# Designing a minibinder for a P-II family nitrogen regulator

The target is a P-II family nitrogen regulator from Desulfuromonadia.

Target sequence: MKLVEAIIKPAKVDEVKLALEEMGVEEIMETEVITHNHSCEGTMTYRGARYVVDMITRVRVDVVAADDLVAKVVKAIRGIAETGRREDCRILVLDYVEAY

Starting binder sequence: GPEVSLRLRIIAAGSPYALQPTVRVPAALLEEGDPALKEFAEAVVAFVREFEGVPEPDAERVEVYDAETDEPLAVIERRDGVSRISPPDPSMQ

Predicted starting complex, target first:
């Protein structure tokens, strides 16, 4: 068993959850994440001026998956949540040292 | 000129997650009064909605804070296509 942890845009969470449920993932944990520095930035034009808007809110989705399911889980999340920007979809696959 | 950093807390009806963008603005924006702040904040909300790929909700509450001090500055509430700006309320303490 491994922990798959994905940090994705809030707008993608429901679609990701549905896809993982269809794969038979039974437990999905989600956590709002506030990032500092190096977060997503966009540039807004308003009345002829430019403003840097820092979108620091993301959602961390955690699933525990059997080793043989991990690759399918990662592929499914990337297929839904990737946008070409690193901060829109970041996935870690973690082993356990111990679980109780 | 002098700038302030604003943090918005965008609470959309039906969404479990608030979006919380920050943006640096001229301090003069705050001196222009609530109509100017409301118009600017609504522009930020529309921009964030498009950037994050979220639809416009039926109802929305936007809390405006000074990002450095966490001082609540205003609240904007939109429902039935009508929005209004108000002073901070006790829930923002």

All structures, and all verdicts on whether a replacement strengthens, weakens or preserves binding, are computed rather than measured.

## Step 1: F47Q and E52L

In the binder's second helix, Phe47 rests against target Gly42, Thr43, Met44, Val53 and Met55, while Glu52 touches target Met55 and forms a salt bridge with Arg58. With F47Q and E52L, predicted affinity decreases sharply, and the starting design remains the incumbent, the best so far. No reliable bound structure emerges, so contacts cannot explain the loss.

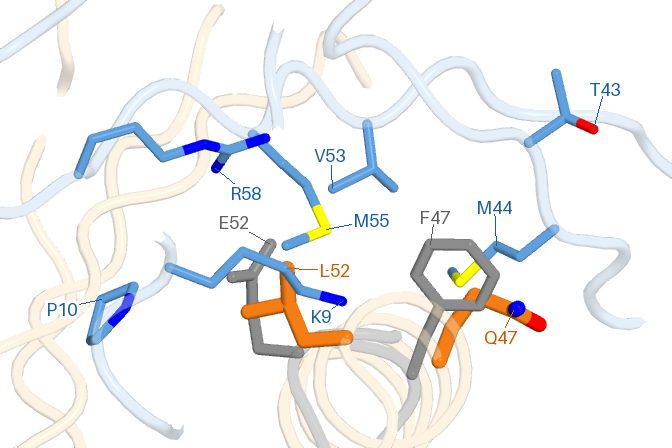
F47Q and E52L, with old side chains in gray, new ones in orange and target residues, including Met44, Met55 and Arg58, in blue. The close-ups each come from a single predicted structure, whose polar contacts are dashed; the text goes by what most predictions agree on, which may be fewer bonds.

## Step 2: F47L and E52K

F47L shrinks the same packed side chain, and E52K reverses the charge facing target Arg58. This variant is predicted to bind far more weakly and cannot be placed reliably. Lost ring packing and charge repulsion are plausible causes.

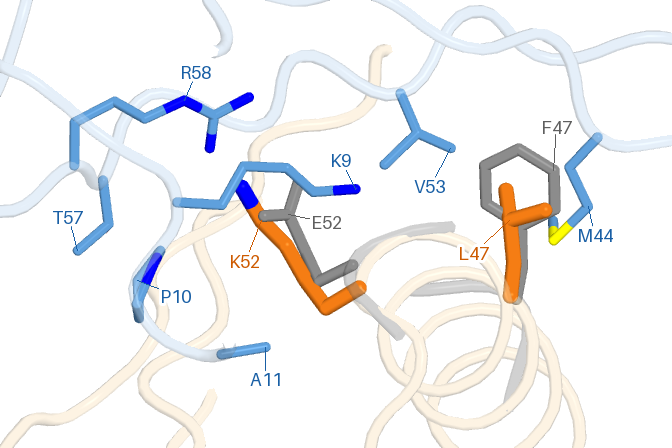
F47L and E52K overlaid on the earlier design's pose, near target Met44, Val53 and Arg58.

## Step 3: V25L and F51D

V25L enlarges a strand residue touching target Tyr51. F51D removes a ring lying against target Glu41, Gly42, Met55 and Arg85, at a position whose backbone bonds to Lys9. Predicted binding is essentially unchanged, and the incumbent stays. Leu25 still touches target Tyr51, while Asp51 touches Met55 and forms a salt bridge with Arg85, which may offset the lost packing.

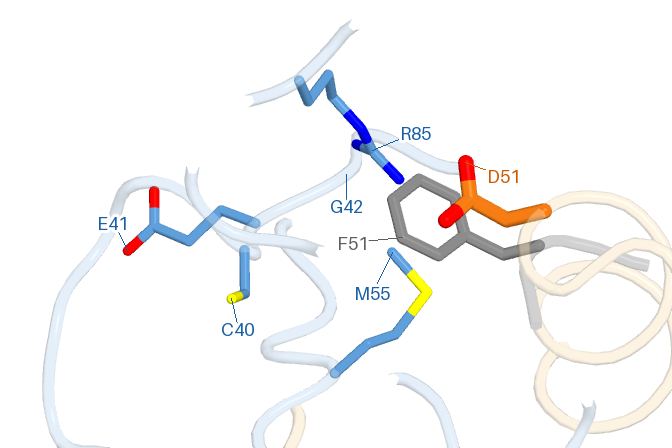
F51D beside target Glu41, Met55 and Arg85.

## Step 4: F40E

F40E puts a charge where the binder's Phe40 nestles among target Met44, Tyr46 and Tyr51. Predicted binding is reduced. Glu40 touches and hydrogen-bonds to target Tyr51 but leaves Met44 and Tyr46, and the binder's Val23 and Val25 lose Tyr51. A polar bond apparently cannot replace this hydrophobic cluster.

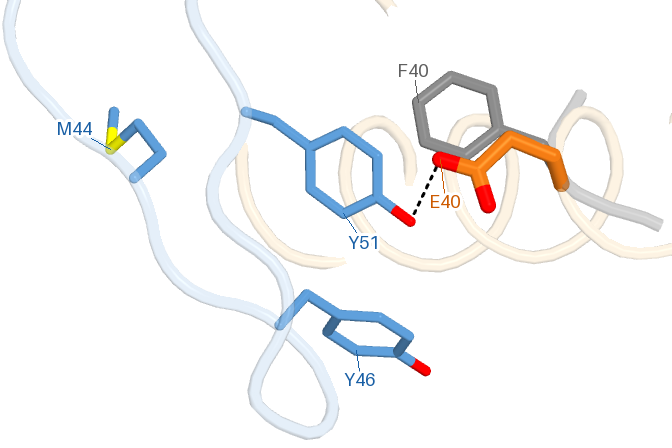
F40E among target Met44, Tyr46 and Tyr51.

## Step 5: A18R and F47E

A18R lengthens a loop residue that only grazes target Glu32 and Thr57, and F47E replaces the ring over Met44 and Val53. Predicted affinity decreases. The binder shifts, with Arg18 reaching target Ile34 and Thr57, and Glu47 bonding to Thr45. These gains seem insufficient to cover the thinner packing at position 47 and the separation of binder Tyr17 from target Glu30 and Glu32.

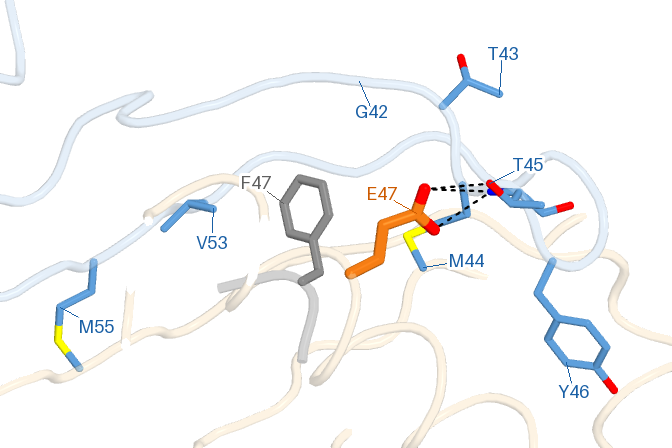
F47E near target Met44, Thr45 and Val53.

## Step 6: F51I

F51I exchanges the ring against target Glu41, Gly42, Met55 and Arg85 for a branched side chain. Predicted binding is about the same, and the replacement is not kept. Ile51 only brushes target Lys9 and Met55, suggesting that the ring contributes less than its contacts imply.

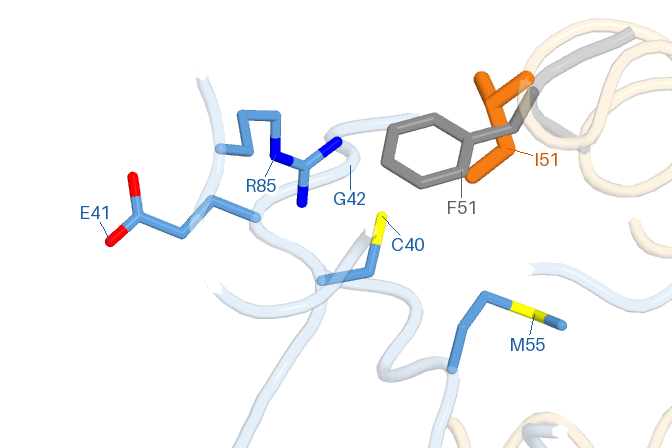
F51I near target Gly42, Met55 and Arg85.

## Step 7: A18L and L19Y

Binder Ala18 makes little contact, and Leu19 leans on target Pro10. With A18L and L19Y, the design is predicted to bind more weakly. Both new residues touch target Pro10, and Tyr19 also reaches Thr57. However, binder Tyr17 again loses target Glu30 and Glu32, so added bulk may displace the loop.

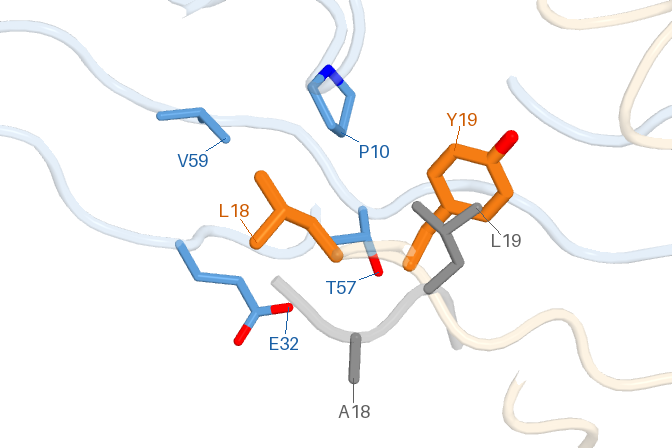
A18L and L19Y with target Pro10, Glu32, Thr57 and Val59.

## Step 8: E39D and A59D

E39D shortens a residue that touches and hydrogen-bonds to target Tyr46 and pairs with Arg47. A59D alters a loop position with no lasting target contact. Predicted affinity holds roughly level, so the incumbent stands. Asp39 loses the packing but preserves both polar interactions, which probably explains the tolerance, and Asp59 stays unengaged.

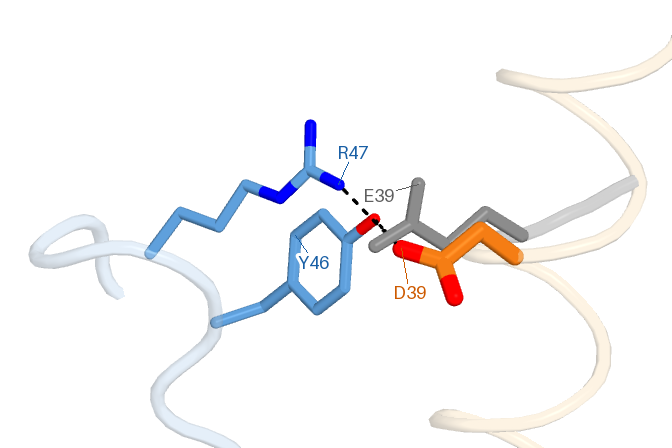
E39D beside target Tyr46 and Arg47.

## Step 9: Q20N and F51R

Q20N shortens a strand residue with a backbone hydrogen bond to target Thr57, and F51R replaces the ring beside target Glu41, Met55 and Arg85. Predicted binding is improved, and this variant becomes the incumbent. Asn20 adds a side-chain hydrogen bond to target Thr57. Arg51 bonds to the backbone of target Glu41 and pairs with Glu87, despite the like charge of Arg85 nearby. Either replacement's polar contacts could account for the gain.

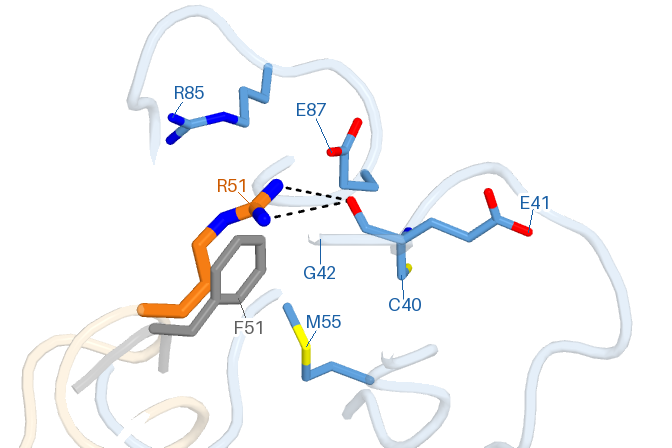
F51R with target Glu41, Met55, Arg85 and Glu87.

## Step 10: F47N and R51I

F47N replaces the ring covering target Gly42, Thr43, Met44 and Val53, while R51I removes the arginine linked to Glu41 and Glu87. Predicted affinity decreases relative to the new incumbent. Asn47 bonds to the backbone of target Thr43 but packs only against Met44, and Ile51 meets Lys9 and Gly42. Losing the ring and losing the arginine's bonds may both matter.

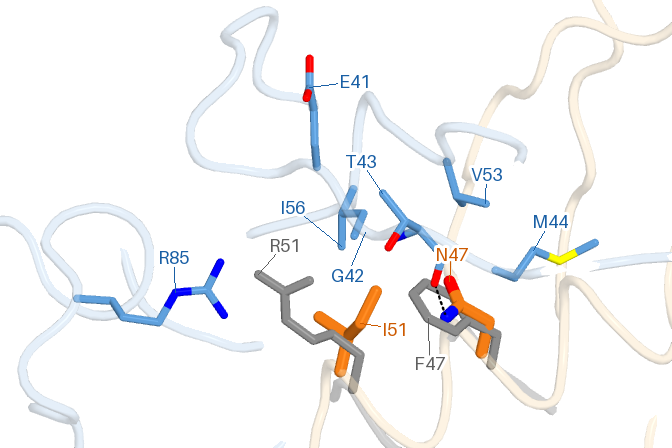
F47N and R51I near target Glu41, Thr43, Met44 and Arg85.

## Step 11: L19H and V23S

L19H and V23S make the binder's strand more polar where Leu19 meets target Pro10 and Val23 meets target Tyr51 and Val53. Predicted binding is reduced. His19 touches target Pro10 and Thr57, while Ser23 trades its packing for a bond to the backbone of Val52. That trade is a likely cost, as is the loss of binder Asn20's backbone bond to Thr57.

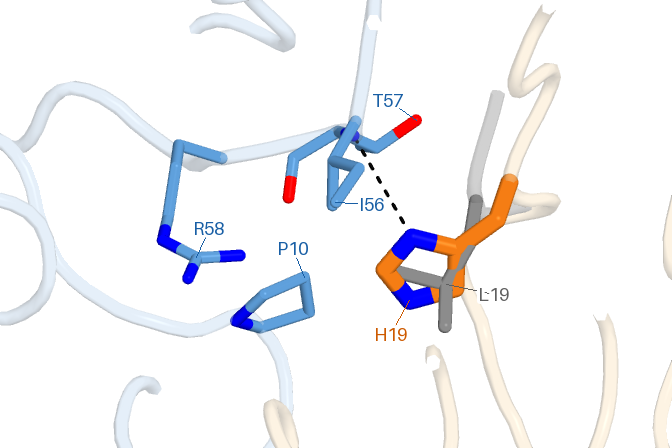
L19H near target Pro10 and Thr57.

## Step 12: F40I and E52D

F40I removes the ring among target Met44, Tyr46 and Tyr51, and E52D shortens the residue linked to Lys9 and Arg58. The variant is predicted to bind more weakly. Ile40 retains only target Tyr51, and Asp52 keeps Lys9 but loses the Arg58 salt bridge. Both side chains may simply lack the necessary reach.

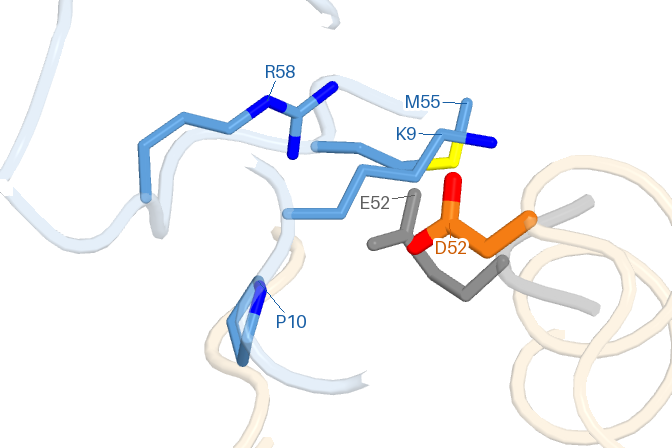
E52D with target Lys9, Met55 and Arg58.

## Step 13: Y17L and F47H

Binder Tyr17 hydrogen-bonds to target Glu30 and lies against Pro10, Glu32 and Val59, while Phe47 covers the patch around target Met44. With Y17L and F47H, predicted affinity decreases. Leu17 loses both target glutamates, and His47 keeps only Met44 and Val53. Neither seems to fill its site as fully as the original.

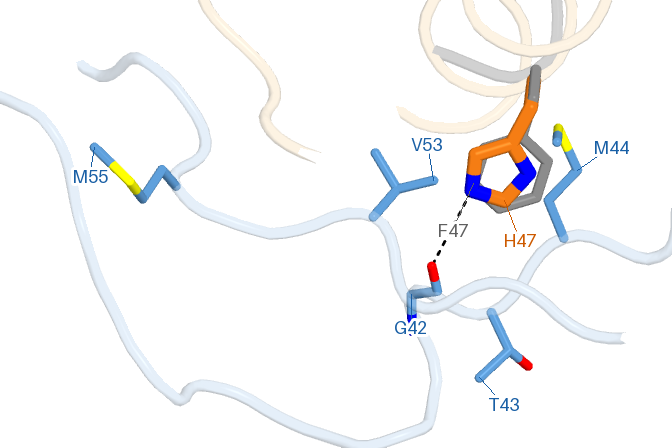
F47H near target Gly42, Met44 and Val53.

## Step 14: P16R and T22V

P16R changes a loop residue with no stable target contact, and T22V changes one whose backbone pairs with that of target Asp54. The design is predicted to bind more tightly, and both replacements are carried forward. Arg16 forms salt bridges with target Asp14 and Glu30, though Lys17 is close. Val22 preserves the backbone pairing. The charge pairs, valine's preference for strands, or both may be responsible.

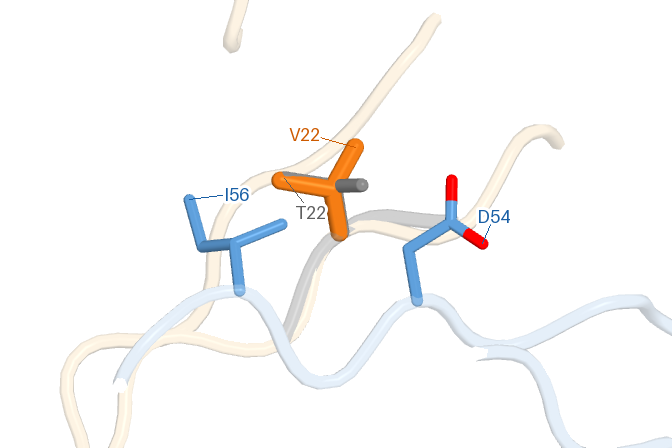
T22V beside target Asp54 and Ile56.

## Step 15: Y17R and F47R

Y17R and F47R put arginines in place of the rings facing target Glu30 and Met44, respectively. Predicted binding is reduced. Binder Arg17 touches target Val13 and Glu32 and pairs with Glu30, but binder Arg16 loses that partner, so the salt bridge seems merely transferred. Binder Arg47 bonds to the backbone of target Thr43 and keeps Met44, but gives up Gly42 and Val53.

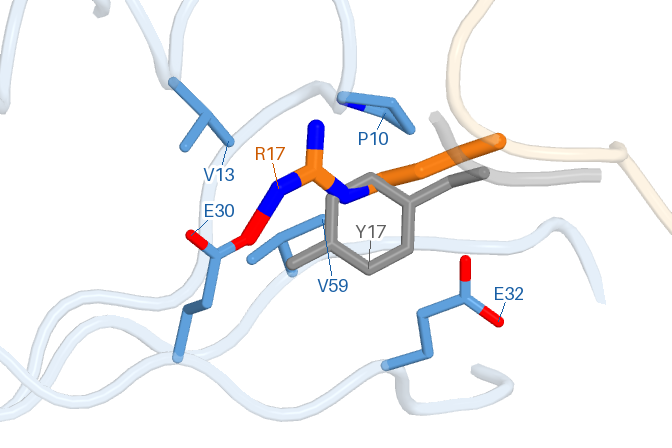
Y17R near target Val13, Glu30 and Glu32.

## Step 16: P21A

P21A replaces a strand proline that lightly contacts target Val53, Asp54 and Met55. Predicted affinity increases, making this variant the incumbent. Ala21 itself still makes little contact, but its neighbor Asn20 gains a backbone-to-backbone hydrogen bond with target Ile56. Proline restricts backbone geometry, so removing it probably lets the strands pair more fully.

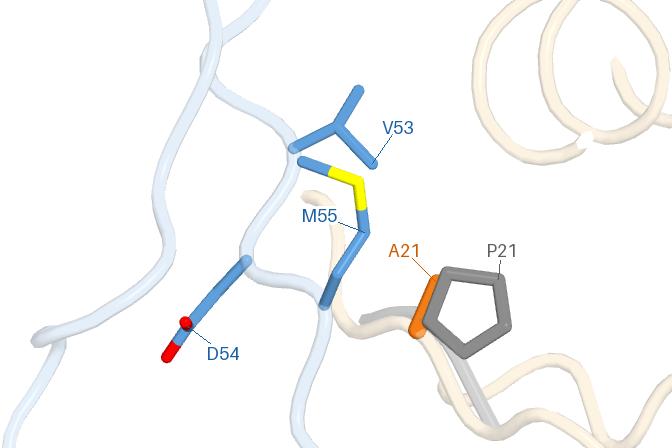
P21A alongside target Val53, Asp54 and Met55.

## Step 17: F40Y and E52Y

F40Y adds a hydroxyl to the ring among target Met44, Tyr46 and Tyr51. E52Y replaces the acid that touches target Lys9 and Met55 and pairs with Arg58. Predicted binding is greatly reduced. Tyr40 keeps the same partners, while Tyr52 touches target Pro10 and Met55 and hydrogen-bonds to Thr57 and Arg58. The lost salt bridge may contribute, but the contacts do not explain so large a drop.

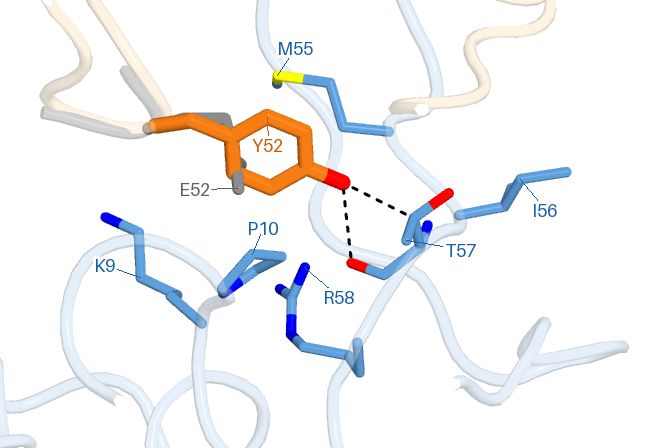
E52Y with target Pro10, Met55, Thr57 and Arg58.

## Step 18: Y17P and V23A

Y17P removes the side chain bonded to target Glu30, and V23A trims the one against target Tyr51 and Val53. The variant is predicted to bind more weakly. Pro17 retains the packing partners without the hydrogen bond, Ala23 scarcely reaches the target, and binder Val25 loses Tyr51. Both the polar and hydrophobic losses could contribute.

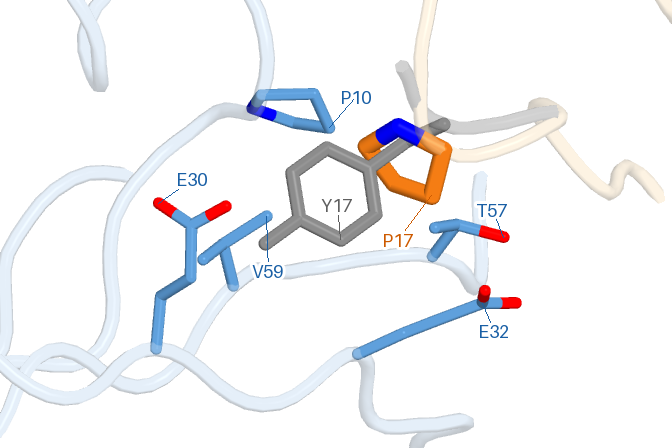
Y17P near target Pro10, Glu30, Glu32 and Val59.

## Step 19: Y17E and F47I

Y17E replaces the tyrosine beside target Glu30 and Glu32, and F47I replaces the ring spanning Gly42, Thr43, Met44 and Val53. Predicted affinity decreases steeply. Glu17 sits close to both target glutamates, and Ile47 keeps only Gly42 and Met44. Repulsion probably compounds the poorer packing.

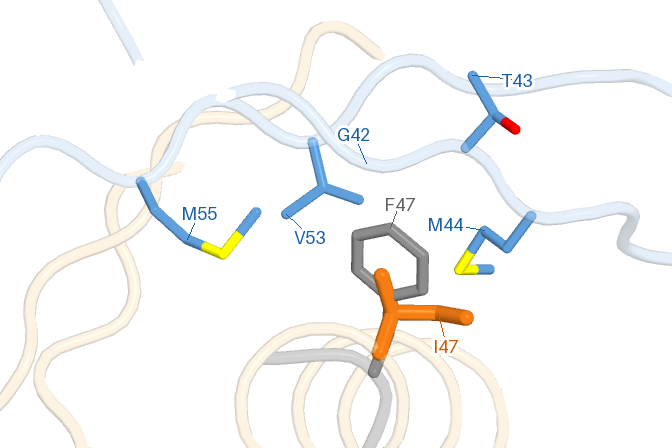
F47I near target Gly42, Met44 and Val53.

## The resulting design

The best design overall is the incumbent from step 16, carrying P16R, Q20N, P21A, T22V and F51R. It is predicted to bind far more tightly than the starting design, and its interface is modeled with confidence.

Final binder sequence: GPEVSLRLRIIAAGSRYALNAVVRVPAALLEEGDPALKEFAEAVVAFVREREGVPEPDAERVEVYDAETDEPLAVIERRDGVSRISPPDPSMQ

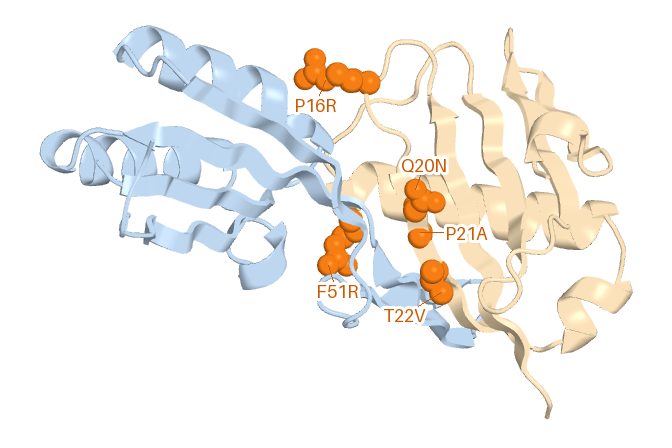
The final complex, with the target in pale blue, the binder in pale orange and side chains that differ from the start as orange spheres.

## What this target wants from a binder

The predictions favor a binder strand whose backbone pairs with target Asp54 and Ile56. Asn20, Ala21 and Val22 suit this role, although only the benefit of P21A is shown in isolation.

They also favor hydrophobic cover for target Met44, Tyr46, Tyr51 and Val53, supplied by binder Phe40, Phe47, Val23 and Val25. Every variant altering position 23, 40 or 47 has lower predicted affinity, even when it gains hydrogen bonds, though only F40E is tested alone.

Around this core, the models prefer binder Arg16 and Tyr17 facing the acidic patch at target Glu30, and binder Glu52 reaching target Arg58. Binder position 51 tolerates varied chemistry, with arginine in the best design, and position 39 accepts either acid. The predictions argue against an acid at binder position 17, extra bulk at 18, proline at 21, and smaller or polar side chains at 23, 40 and 47.